# Side-chain substitutions in a nanobody against a Protochlamydia methyltransferase

The target is a putative ribosomal protein L11 methyltransferase from Protochlamydia, possibly a single domain of it: MKEFYRLSFQNKLSLEEAWQELEMAGLELAYGEEEDDKVILYLYLNSSEEICSYSWIDTYEKTTLSPIDWEAQWASHGLDFHDGAVHVSFEAYGKEAKSIMLKPGPGFGDLSHPTTHLVLRLMARFINGQSIVDIGSGSGVLSLAAIAMGASFAYGIDIDPAAIEHAVQNAAFNQMDASCHFCLPGDFQFNSLDAPLIVMNMISSEQQVAWESLPILHALPGLRLVSGIRQEEREAYMNQVKSWGWTLKEEIEQDGWLGFCFTSAS

Our starting nanobody, numbered sequentially rather than by an antibody scheme, is: QVQLVESGGGLVQPRGSLRLSCAASGFRLRFAITSWYRQAPGKEREMVSTIIGSGDTTNYSDSVKGRFTISRDNAKNTVYLHMNSLKPEDTAVYYCNAMLPSRNPWGQGTQVTVSS

Predicted complex (target, then binder):
Amino acid sequence: MKEFYRLSFQNKLSLEEAWQELEMAGLELAYGEEEDDKVILYLYLNSSEEICSYSWIDTYEKTTLSPIDWEAQWASHGLDFHDGAVHVSFEAYGKEAKSIMLKPGPGFGDLSHPTTHLVLRLMARFINGQSIVDIGSGSGVLSLAAIAMGASFAYGIDIDPAAIEHAVQNAAFNQMDASCHFCLPGDFQFNSLDAPLIVMNMISSEQQVAWESLPILHALPGLRLVSGIRQEEREAYMNQVKSWGWTLKEEIEQDGWLGFCFTSAS
Amino acid sequence: QVQLVESGGGLVQPRGSLRLSCAASGFRLRFAITSWYRQAPGKEREMVSTIIGSGDTTNYSDSVKGRFTISRDNAKNTVYLHMNSLKPEDTAVYYCNAMLPSRNPWGQGTQVTVSS
């Protein structure tokens, strides 16, 4: 019945003060953090009306994942969860006997989401022995899937240190730690990659930020496999891609979401 | 700057009891989700138990339900794992993990050995 919410504010209460106020109101608080004067706090609510009267909250939003309910949420999405891990088979993508296992954690995304399926479908078509760069790697699912699909090496990039730690653990769990490397954008180094396949599954506003933080990858010649774009965003997104000098190679759709393969000929 | 240090591991007889401690520095456990994981020889690391920041919600793996209890002392900034009715299959290195919105520190682990 309760839903999981993320709320944030800046230059208002301290985390201690906000925590105490919400706790005195009887709310169930999960975790929170304060850095400089910005506070982020996660809690369980029956509805947003329980917090809408607090004038010091700048933003709040419902989230689909609760850290406590990882196992239940994975099971409710029809994922193959057993022995403390989600087992992901690539049979649906023509990769029989290839699978990976993912443990729950802070970098975990929604593995059943159409955008994940779209990018996996594109990966199955275009991976052929090359290295890959997984921008917004999260739990490492796309990096590990790439190795299982025949990539020679996977580089995962994420802004969240907790997601990086989670992805490293997943790589070790699959005995792929020698074939994967995960890091922050500022720590990413590559001396030379022979036409790597770039993979990105994120919404359009996040894509813009990611490309701005990784200009070398943005300009790199080769293929990009991209998902996270809604049908109604298509025209604006294609105009932006055209301004980058990319050309469309393939487009697929699932449940109102789009996946693309673009080529950049620098 | 943030650190977790486990302690309390050791050798124990079957059906015995043990209490593990996880002391945090650099942050407050009352604002974190804290978990115990374990890794047995030749096996993958697995979740054992979790407690949220407010302390109202706990979770346990099926293999330890009814035998293990997680608790937290906010004044000491320490999380405990109370282990009862220990079995040889509980033999593992036990790790403490804390989750914050931007950080996810781990401890170095403490060895628990249940004699067979």
């Amino acid at each position: 019945m309760k839903e999981f919410y993320r709320l944030s504010f800046q230059n208002k209460l301290s985390l201690e003060e906000a925590w105490q106020e919400l706790e005195m109101a009887g709310l169930e608080l999960a975790y929170g953090e304060e850095e400089d004067d910005k506070v982020i706090l996660y809690l369980y609510l029956n509805s947003s009306e329980e917090i809408c009267s607090y004038s010091w909250i700048d933003t709040y939003e419902k989230t689909t994942l609760s850290p406590i309910d990882w196992e239940a949420q994975w099971a409710s999405h029809g994922l193959d969860f057993h022995d403390g891990a989600v087992h992901v088979s690539f049979e649906a993508y023509g990769k029989e006997a290839k699978s990976i296992m993912l443990k729950p954690g802070p970098g975990f995304g929604d593995l059943s989401h159409p955008t994940t399926h779209l990018v996996l479908r594109l990966m199955a078509r275009f991976i052929n022995g090359q290295s890959i760069v997984d921008i917004g790697s999260g739990s490492g699912v796309l990096s590990l899937a790439a190795i299982a699909m025949g990539a020679s090496f996977a580089y995962g990039i994420d802004i969240d240190p907790a997601a990086i730690e989670h992805a490293v653990q997943n790589a070790a769990f699959n005995q792929m730690d020698a074939s994967c490397h995960f890091c922050l954008p500022g720590d990413f180094q590559f001396n030379s990659l022979d036409a790597p396949l770039i993979v990105m599954n994120m919404i359009s506003s996040e894509q813009q930020v990611a490309w701005e933080s990784l200009p070398i990858l943005h300009a790199l010649p080769g293929l990009r496999l991209v998902s996270g774009i809604r049908q109604e965003e298509r025209e604006a997104y294609m105009n932006q891609v055209k301004s980058w000098g990319w050309t469309l190679k393939e487009e697929i759709e699932q449940d109102g979401w789009l996946g693309f393969c673009f080529t950049s000929a620098s | 700057q943030v650190q977790l240090v486990e302690s309390g591991g050791g050798l124990v007889q079957p059906r015995g009891s043990l209490r593990l401690s996880c002391a945090a520095s650099g942050f407050r456990l009352r604002f974190a989700i804290t978990s115990w994981y374990r890794q047995a020889p030749g096996k993958e690391r697995e979740m054992v138990s979790t407690i949220i920041g407010s302390g109202d919600t706990t979770n346990y793996s099926d293999s330890v339900k009814g035998r293990f209890t997680i608790s937290r002392d906010n004044a000491k900034n320490t999380v405990y794992l109370h282990m009862n009715s220990l079995k040889p299959e509980d033999t593992a290195v036990y790790y403490c993990n804390a989750m914050l919105p931007s950080r996810n520190p781990w401890g170095q682990g403490t060895q628990v050995t249940v004699s067979s």

All the structures and effects on binding that follow are computed predictions, not laboratory measurements.

1. We begin in the nanobody's CDR2 with G55N, replacing a glycine that has no steady contact with the target. Predicted affinity rises, and this design becomes the incumbent, our best so far. N55 only grazes the target's E28, but the pose shifts: the binder's S54 settles against target W19 and E23, while its T57 loses a hydrogen bond to E28. The benefit may owe more to this reseating than to the asparagine's own contact.

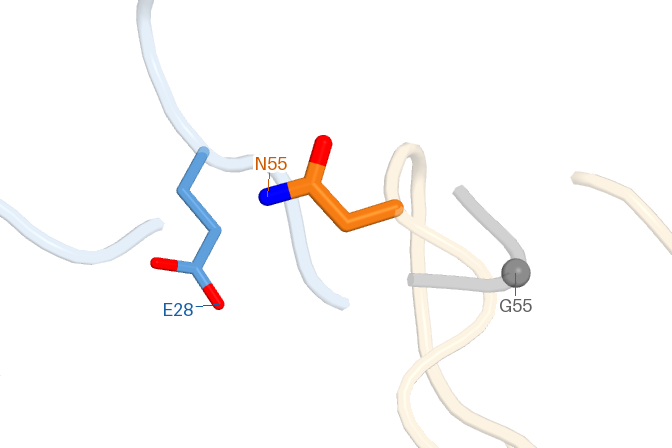
G55N beside target E28, with the old binder laid onto the new pose; the old side chain is gray, the new one orange and target residues blue. Throughout, dashed lines are the polar contacts of just the one model drawn; a bond that most other predictions lack is treated as absent in the text.

2. Next comes M99R in CDR3, where the methionine rests on the target's Y31. The substitution is predicted to strengthen binding, so we keep it. R99 hydrogen-bonds to the backbone of target S66 and lies against I68. Elsewhere, binder Y37 reaches I68 and W106 bonds to target Q73, though S54 leaves W19. Arginine probably suits this site because it offers a methionine-like stalk with a tip that donates hydrogen bonds.

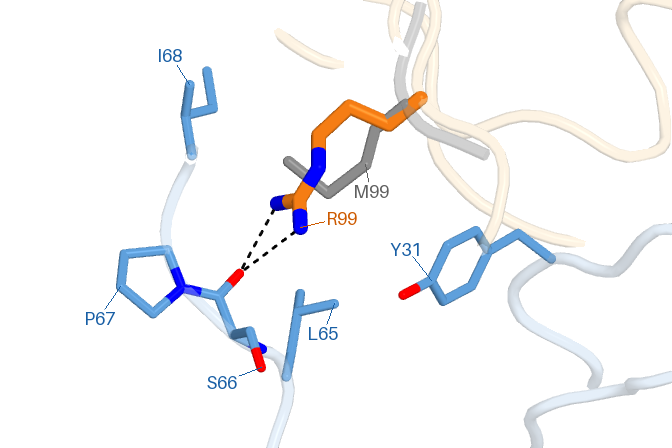
M99R with target Y31 and the stretch from L65 to I68.

3. Back in CDR2, we try S54Y. The serine nestles against target E23 and L29, and bonds to the L29 backbone through both its own backbone and its hydroxyl. Predicted affinity falls sharply. The model cannot place this variant with confidence, so we can only infer that a ring is too bulky where two backbones come so close.

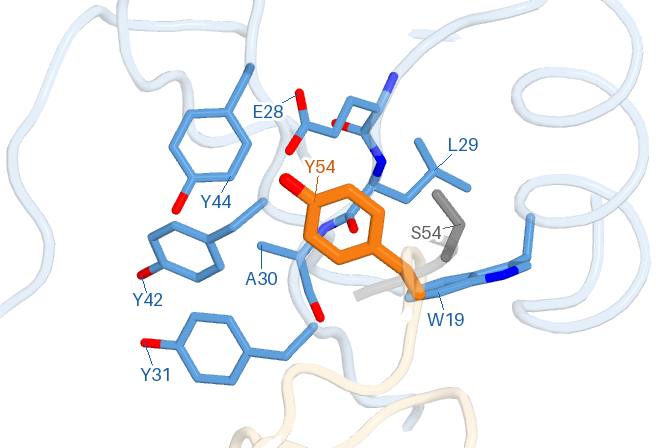
S54Y laid onto the earlier pose, among target residues including W19, L29 and Y31.

4. S54Q puts a longer, flexible polar side chain in place of that same serine and its two bonds to target L29. The result is a large predicted loss. Q54 still touches E23 and L29, but bonds to the target's L27 backbone instead. Both L29 bonds disappear, as does the backbone bond from binder G53 to target A30. The extra length seems to disturb the pairing of the two chains.

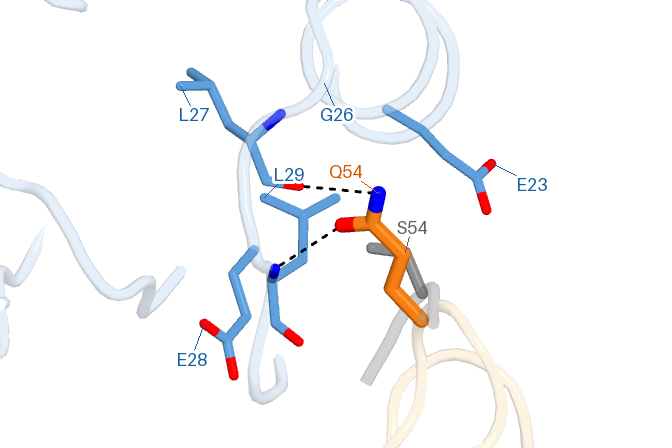
S54Q near target E23, L27 and L29, with the old binder laid onto the new pose.

5. In CDR3, N104L replaces an asparagine that leans on the target's Q73. This is predicted to stabilize the complex, and the incumbent now carries G55N/M99R/N104L. Leucine keeps Q73 and adds target I68, a plausible hydrophobic partner. The framework contacts also change: binder Q39 bonds to target S112 and W106 meets F108, while Y37 leaves I68 and E44 trades G107 and F108 for a spot near the like-charged D110. The gain may therefore not be purely local.

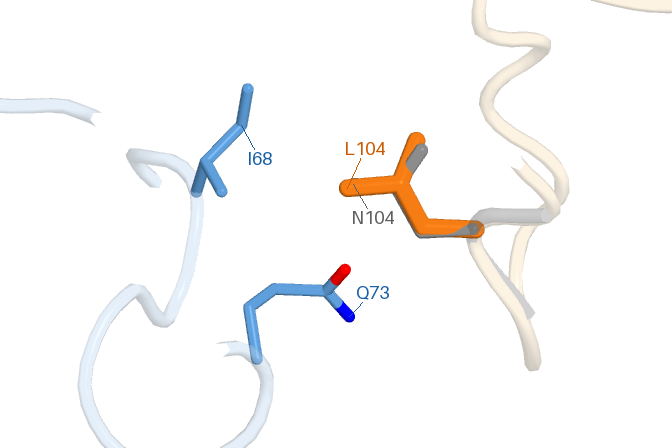
N104L with target I68 and Q73.

6. At the same position, L104R swaps the leucine lying on target I68 and Q73 for a charged residue. Predicted affinity falls steeply. R104 holds I68 but loses Q73, the pose shifts, and binder T91 and W106 come away from target I203 and F108. Of the three residues seen here, the compact hydrophobic one appears to fit best.

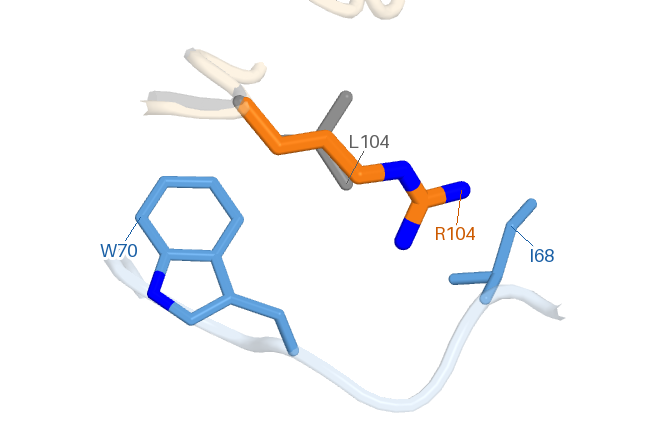
R104 replacing L104 near target I68 and W70, with the old binder laid onto the new pose.

7. This step tests L100P, at a CDR3 leucine that touches target E33. The substitution is predicted to weaken binding, and the incumbent stands. P100 contacts both Y31 and E33, but its neighbor in the binder, P101, loses target Y31 and G32. Two consecutive prolines may restrict the loop so that one gains contact at the other's expense.

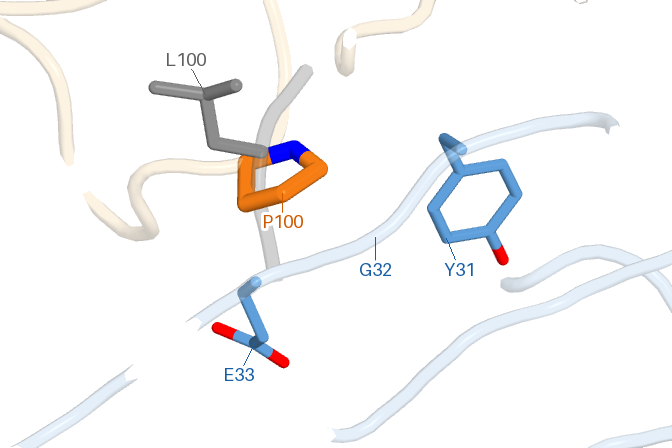
L100P with target Y31, G32 and E33.

8. We move to CDR1 for F31W. The phenylalanine sits against target L15, E16 and W19, and makes a backbone hydrogen bond with G32. Here we get a predicted loss. Tryptophan retains every one of those contacts, so they do not explain the result; perhaps the larger ring fits less comfortably.

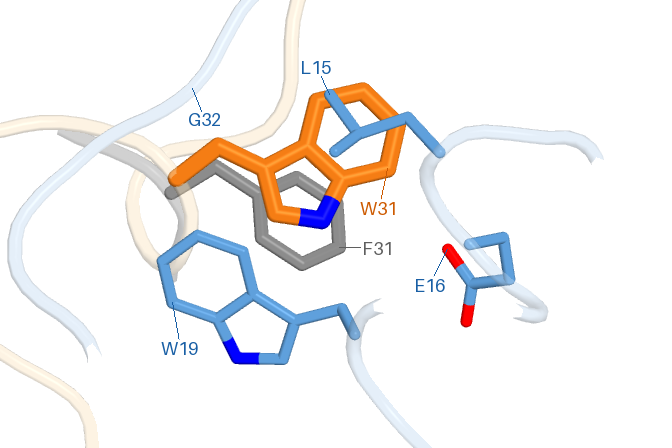
F31W with target L15, E16, W19 and G32.

9. Also in CDR1, R28D reverses the charge of an arginine that forms a salt bridge with target E16. This is predicted to destabilize the complex severely, and no reliable pose emerges. The likely reason is electrostatic: an attraction is removed, and one carboxylate would be brought toward another.

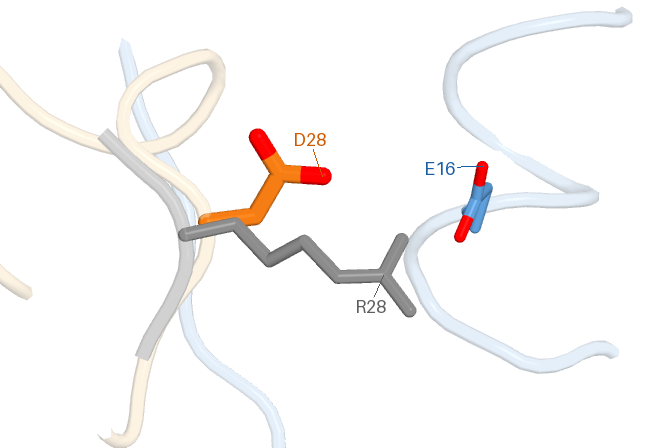
R28D laid onto the earlier pose, beside target E16.

10. We return to CDR3 with R99F. In the incumbent, this arginine lies on target Y31 and bonds to the S66 backbone. A large predicted loss follows. The nanobody adopts a different pose, with F99 on a separate target patch that includes F108, H113, M202, I203 and W257. Burial there does not compensate. The original site seems to prefer a flexible chain, methionine or better still arginine, to a rigid ring.

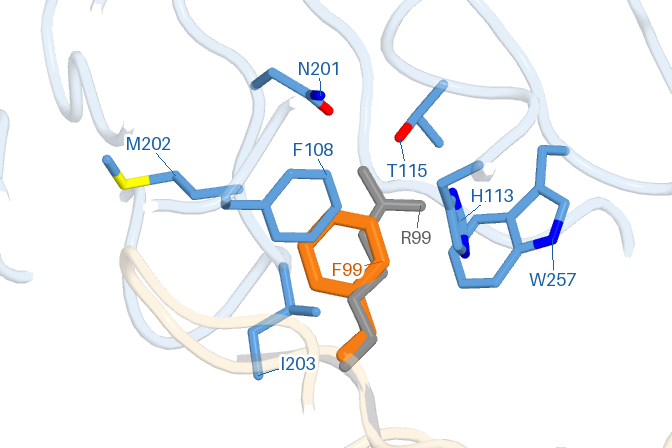
R99F among target residues including F108, M202 and W257, with the old binder laid onto the new pose.

11. R30F replaces the CDR1 arginine that makes salt bridges to both E16 and E23 on the target. Predicted affinity falls a long way. F30 finds target W19, but both bridges are gone, and binder Q39, S54 and W106 lose contacts as well. An aromatic contact is apparently a poor exchange for a positive charge between two acids.

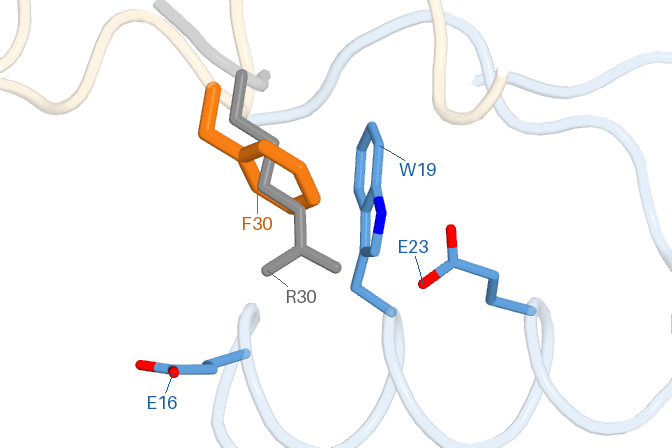
R30F with target E16, W19 and E23.

12. Now consider G53Y, at the CDR2 glycine whose backbone bonds to that of target A30. It is predicted to weaken binding greatly. The pose shifts, Y53 bonds to target S204 instead, and binder S54, T91 and Q111 each lose a contact. Glycine probably allows a close approach that leaves no room for a ring.

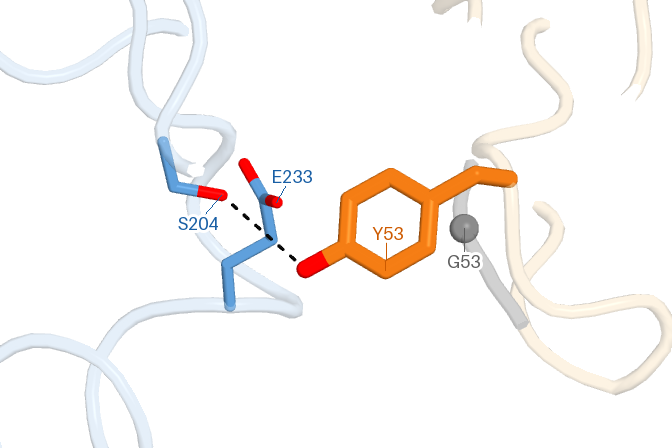
G53Y near target S204 and E233, with the old binder laid onto the new pose.

13. In CDR3, S102P replaces a serine that hydrogen-bonds to target E33 through both backbone and side chain. We see a heavy predicted loss, and the model settles on no trustworthy pose. Proline has neither a hydroxyl nor a backbone NH, so it presumably cannot supply either bond to that carboxylate.

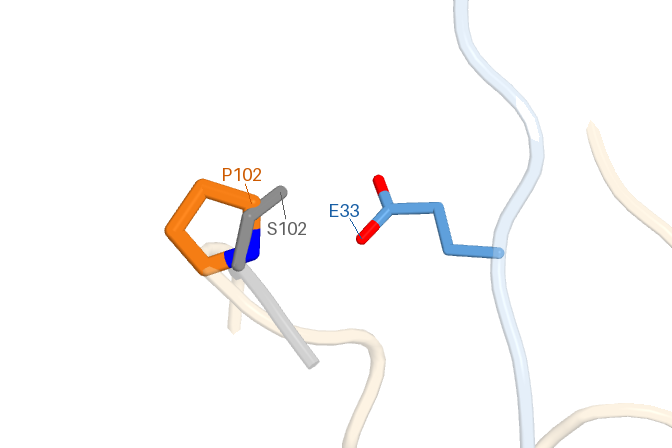
S102P laid onto the earlier pose, beside target E33.

14. With R30E we revisit the binder arginine that bridges target E16 and E23. Predicted affinity again falls sharply. The nanobody takes up another pose, in which E30 has no lasting contact. Repulsion may contribute, but neutral phenylalanine also fares badly, so the shared problem is probably the missing positive charge.

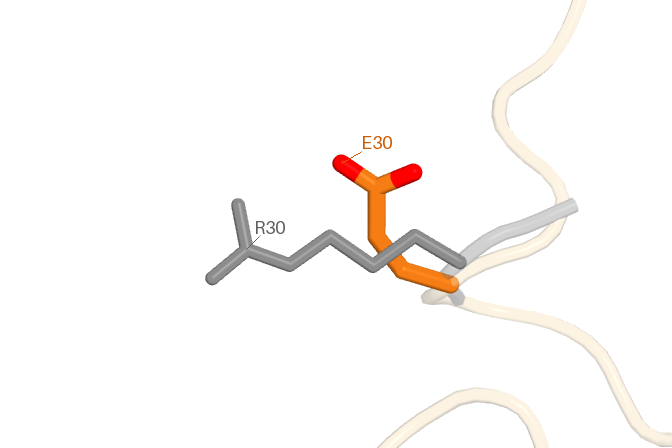
R30E with the old binder laid onto the new pose and no target residue close enough to draw.

15. R103I puts a hydrophobic residue where a CDR3 arginine forms a salt bridge with target E33. The complex is predicted to be strongly destabilized. I103 makes no persistent contact, and binder Q39 loses its bond to target S112, although S54 gains one to the L27 backbone. As in step 13, E33 appears to need its polar partners.

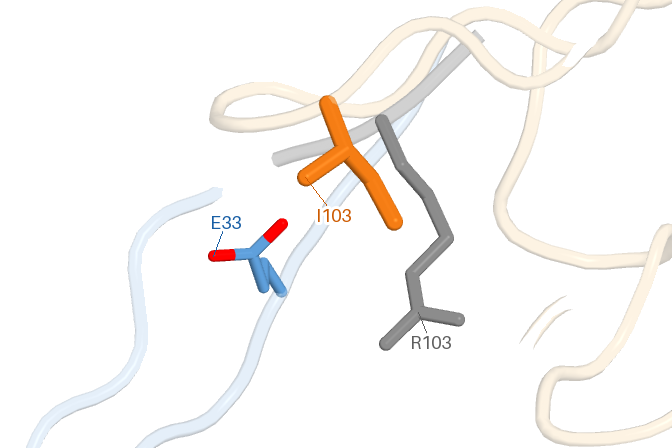
R103I with target E33.

16. In CDR2, I52Y enlarges an isoleucine that rests on target A30. This brings a large predicted loss. Y52 has no steady partner, and although binder I33 picks up A30, S54 loses both its contact with target E23 and its backbone-to-backbone bond with L29. The ring likely unseats the loop.

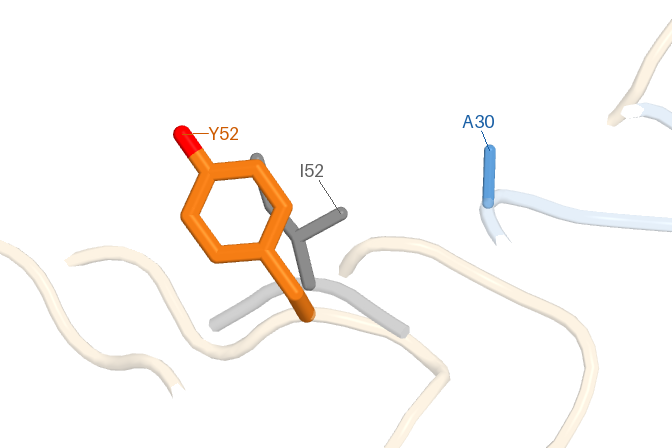
I52Y with target A30.

17. S54L tries a hydrophobic side chain in place of the CDR2 serine that touches target E23 and bonds twice to L29. It is predicted to weaken binding severely, leaving the pose uncertain. Aromatic, polar and aliphatic replacements all fare badly here, which suggests that serine's small size and short-reaching hydroxyl are what count.

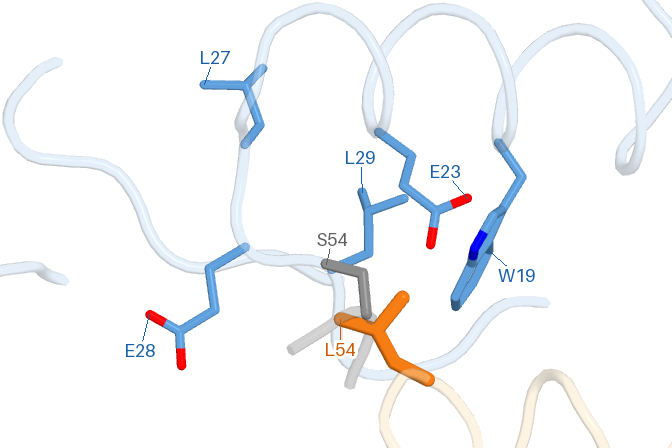
S54L with target W19, E23, L27, E28 and L29.

The best design overall is the incumbent from step 5, G55N/M99R/N104L, with a confidently modelled interface and a large predicted gain over the start: QVQLVESGGGLVQPRGSLRLSCAASGFRLRFAITSWYRQAPGKEREMVSTIIGSNDTTNYSDSVKGRFTISRDNAKNTVYLHMNSLKPEDTAVYYCNARLPSRLPWGQGTQVTVSS

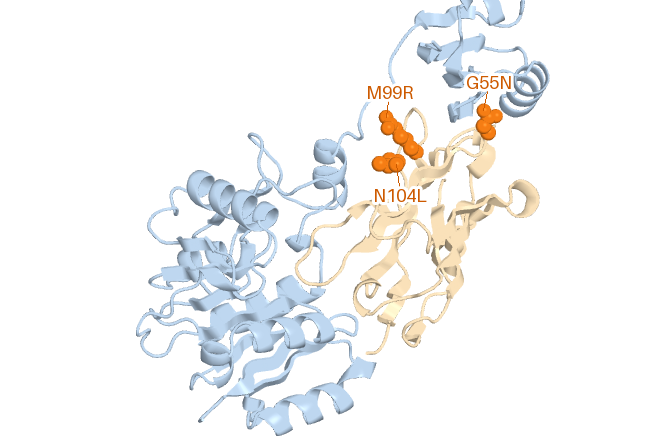
The final complex, with the target pale blue, the binder pale orange and the side chains that differ from the start as orange spheres.

So what does this target want from a binder? The predictions favor positive charges facing its acids: binder R28 and R30 at E16, R30 also at E23, and R103 at E33, supported by the hydrogen bonds of S102. They favor a close fit along the target's L29 to E33, with a compact hydrophobic I52, a small G53 and S54 pairing with its backbone, and L100 ahead of P101. Asparagine is preferred to glycine at binder position 55, and phenylalanine to tryptophan at 31, against target L15 and W19.

Around the target's S66, I68 and Q73, the predictions favor a flexible hydrogen-bond donor at binder position 99 and a leucine at 104. The modelled interface also includes the framework, notably binder P41 in the patch around target M202 and W257, and W106 against W70, H77 and F108, but these positions go untested.

The predictions argue against removing or reversing the salt-bridging charges, adding bulk at binder positions 52 to 54, and placing proline at 100 or 102, a ring at 99 or arginine at 104.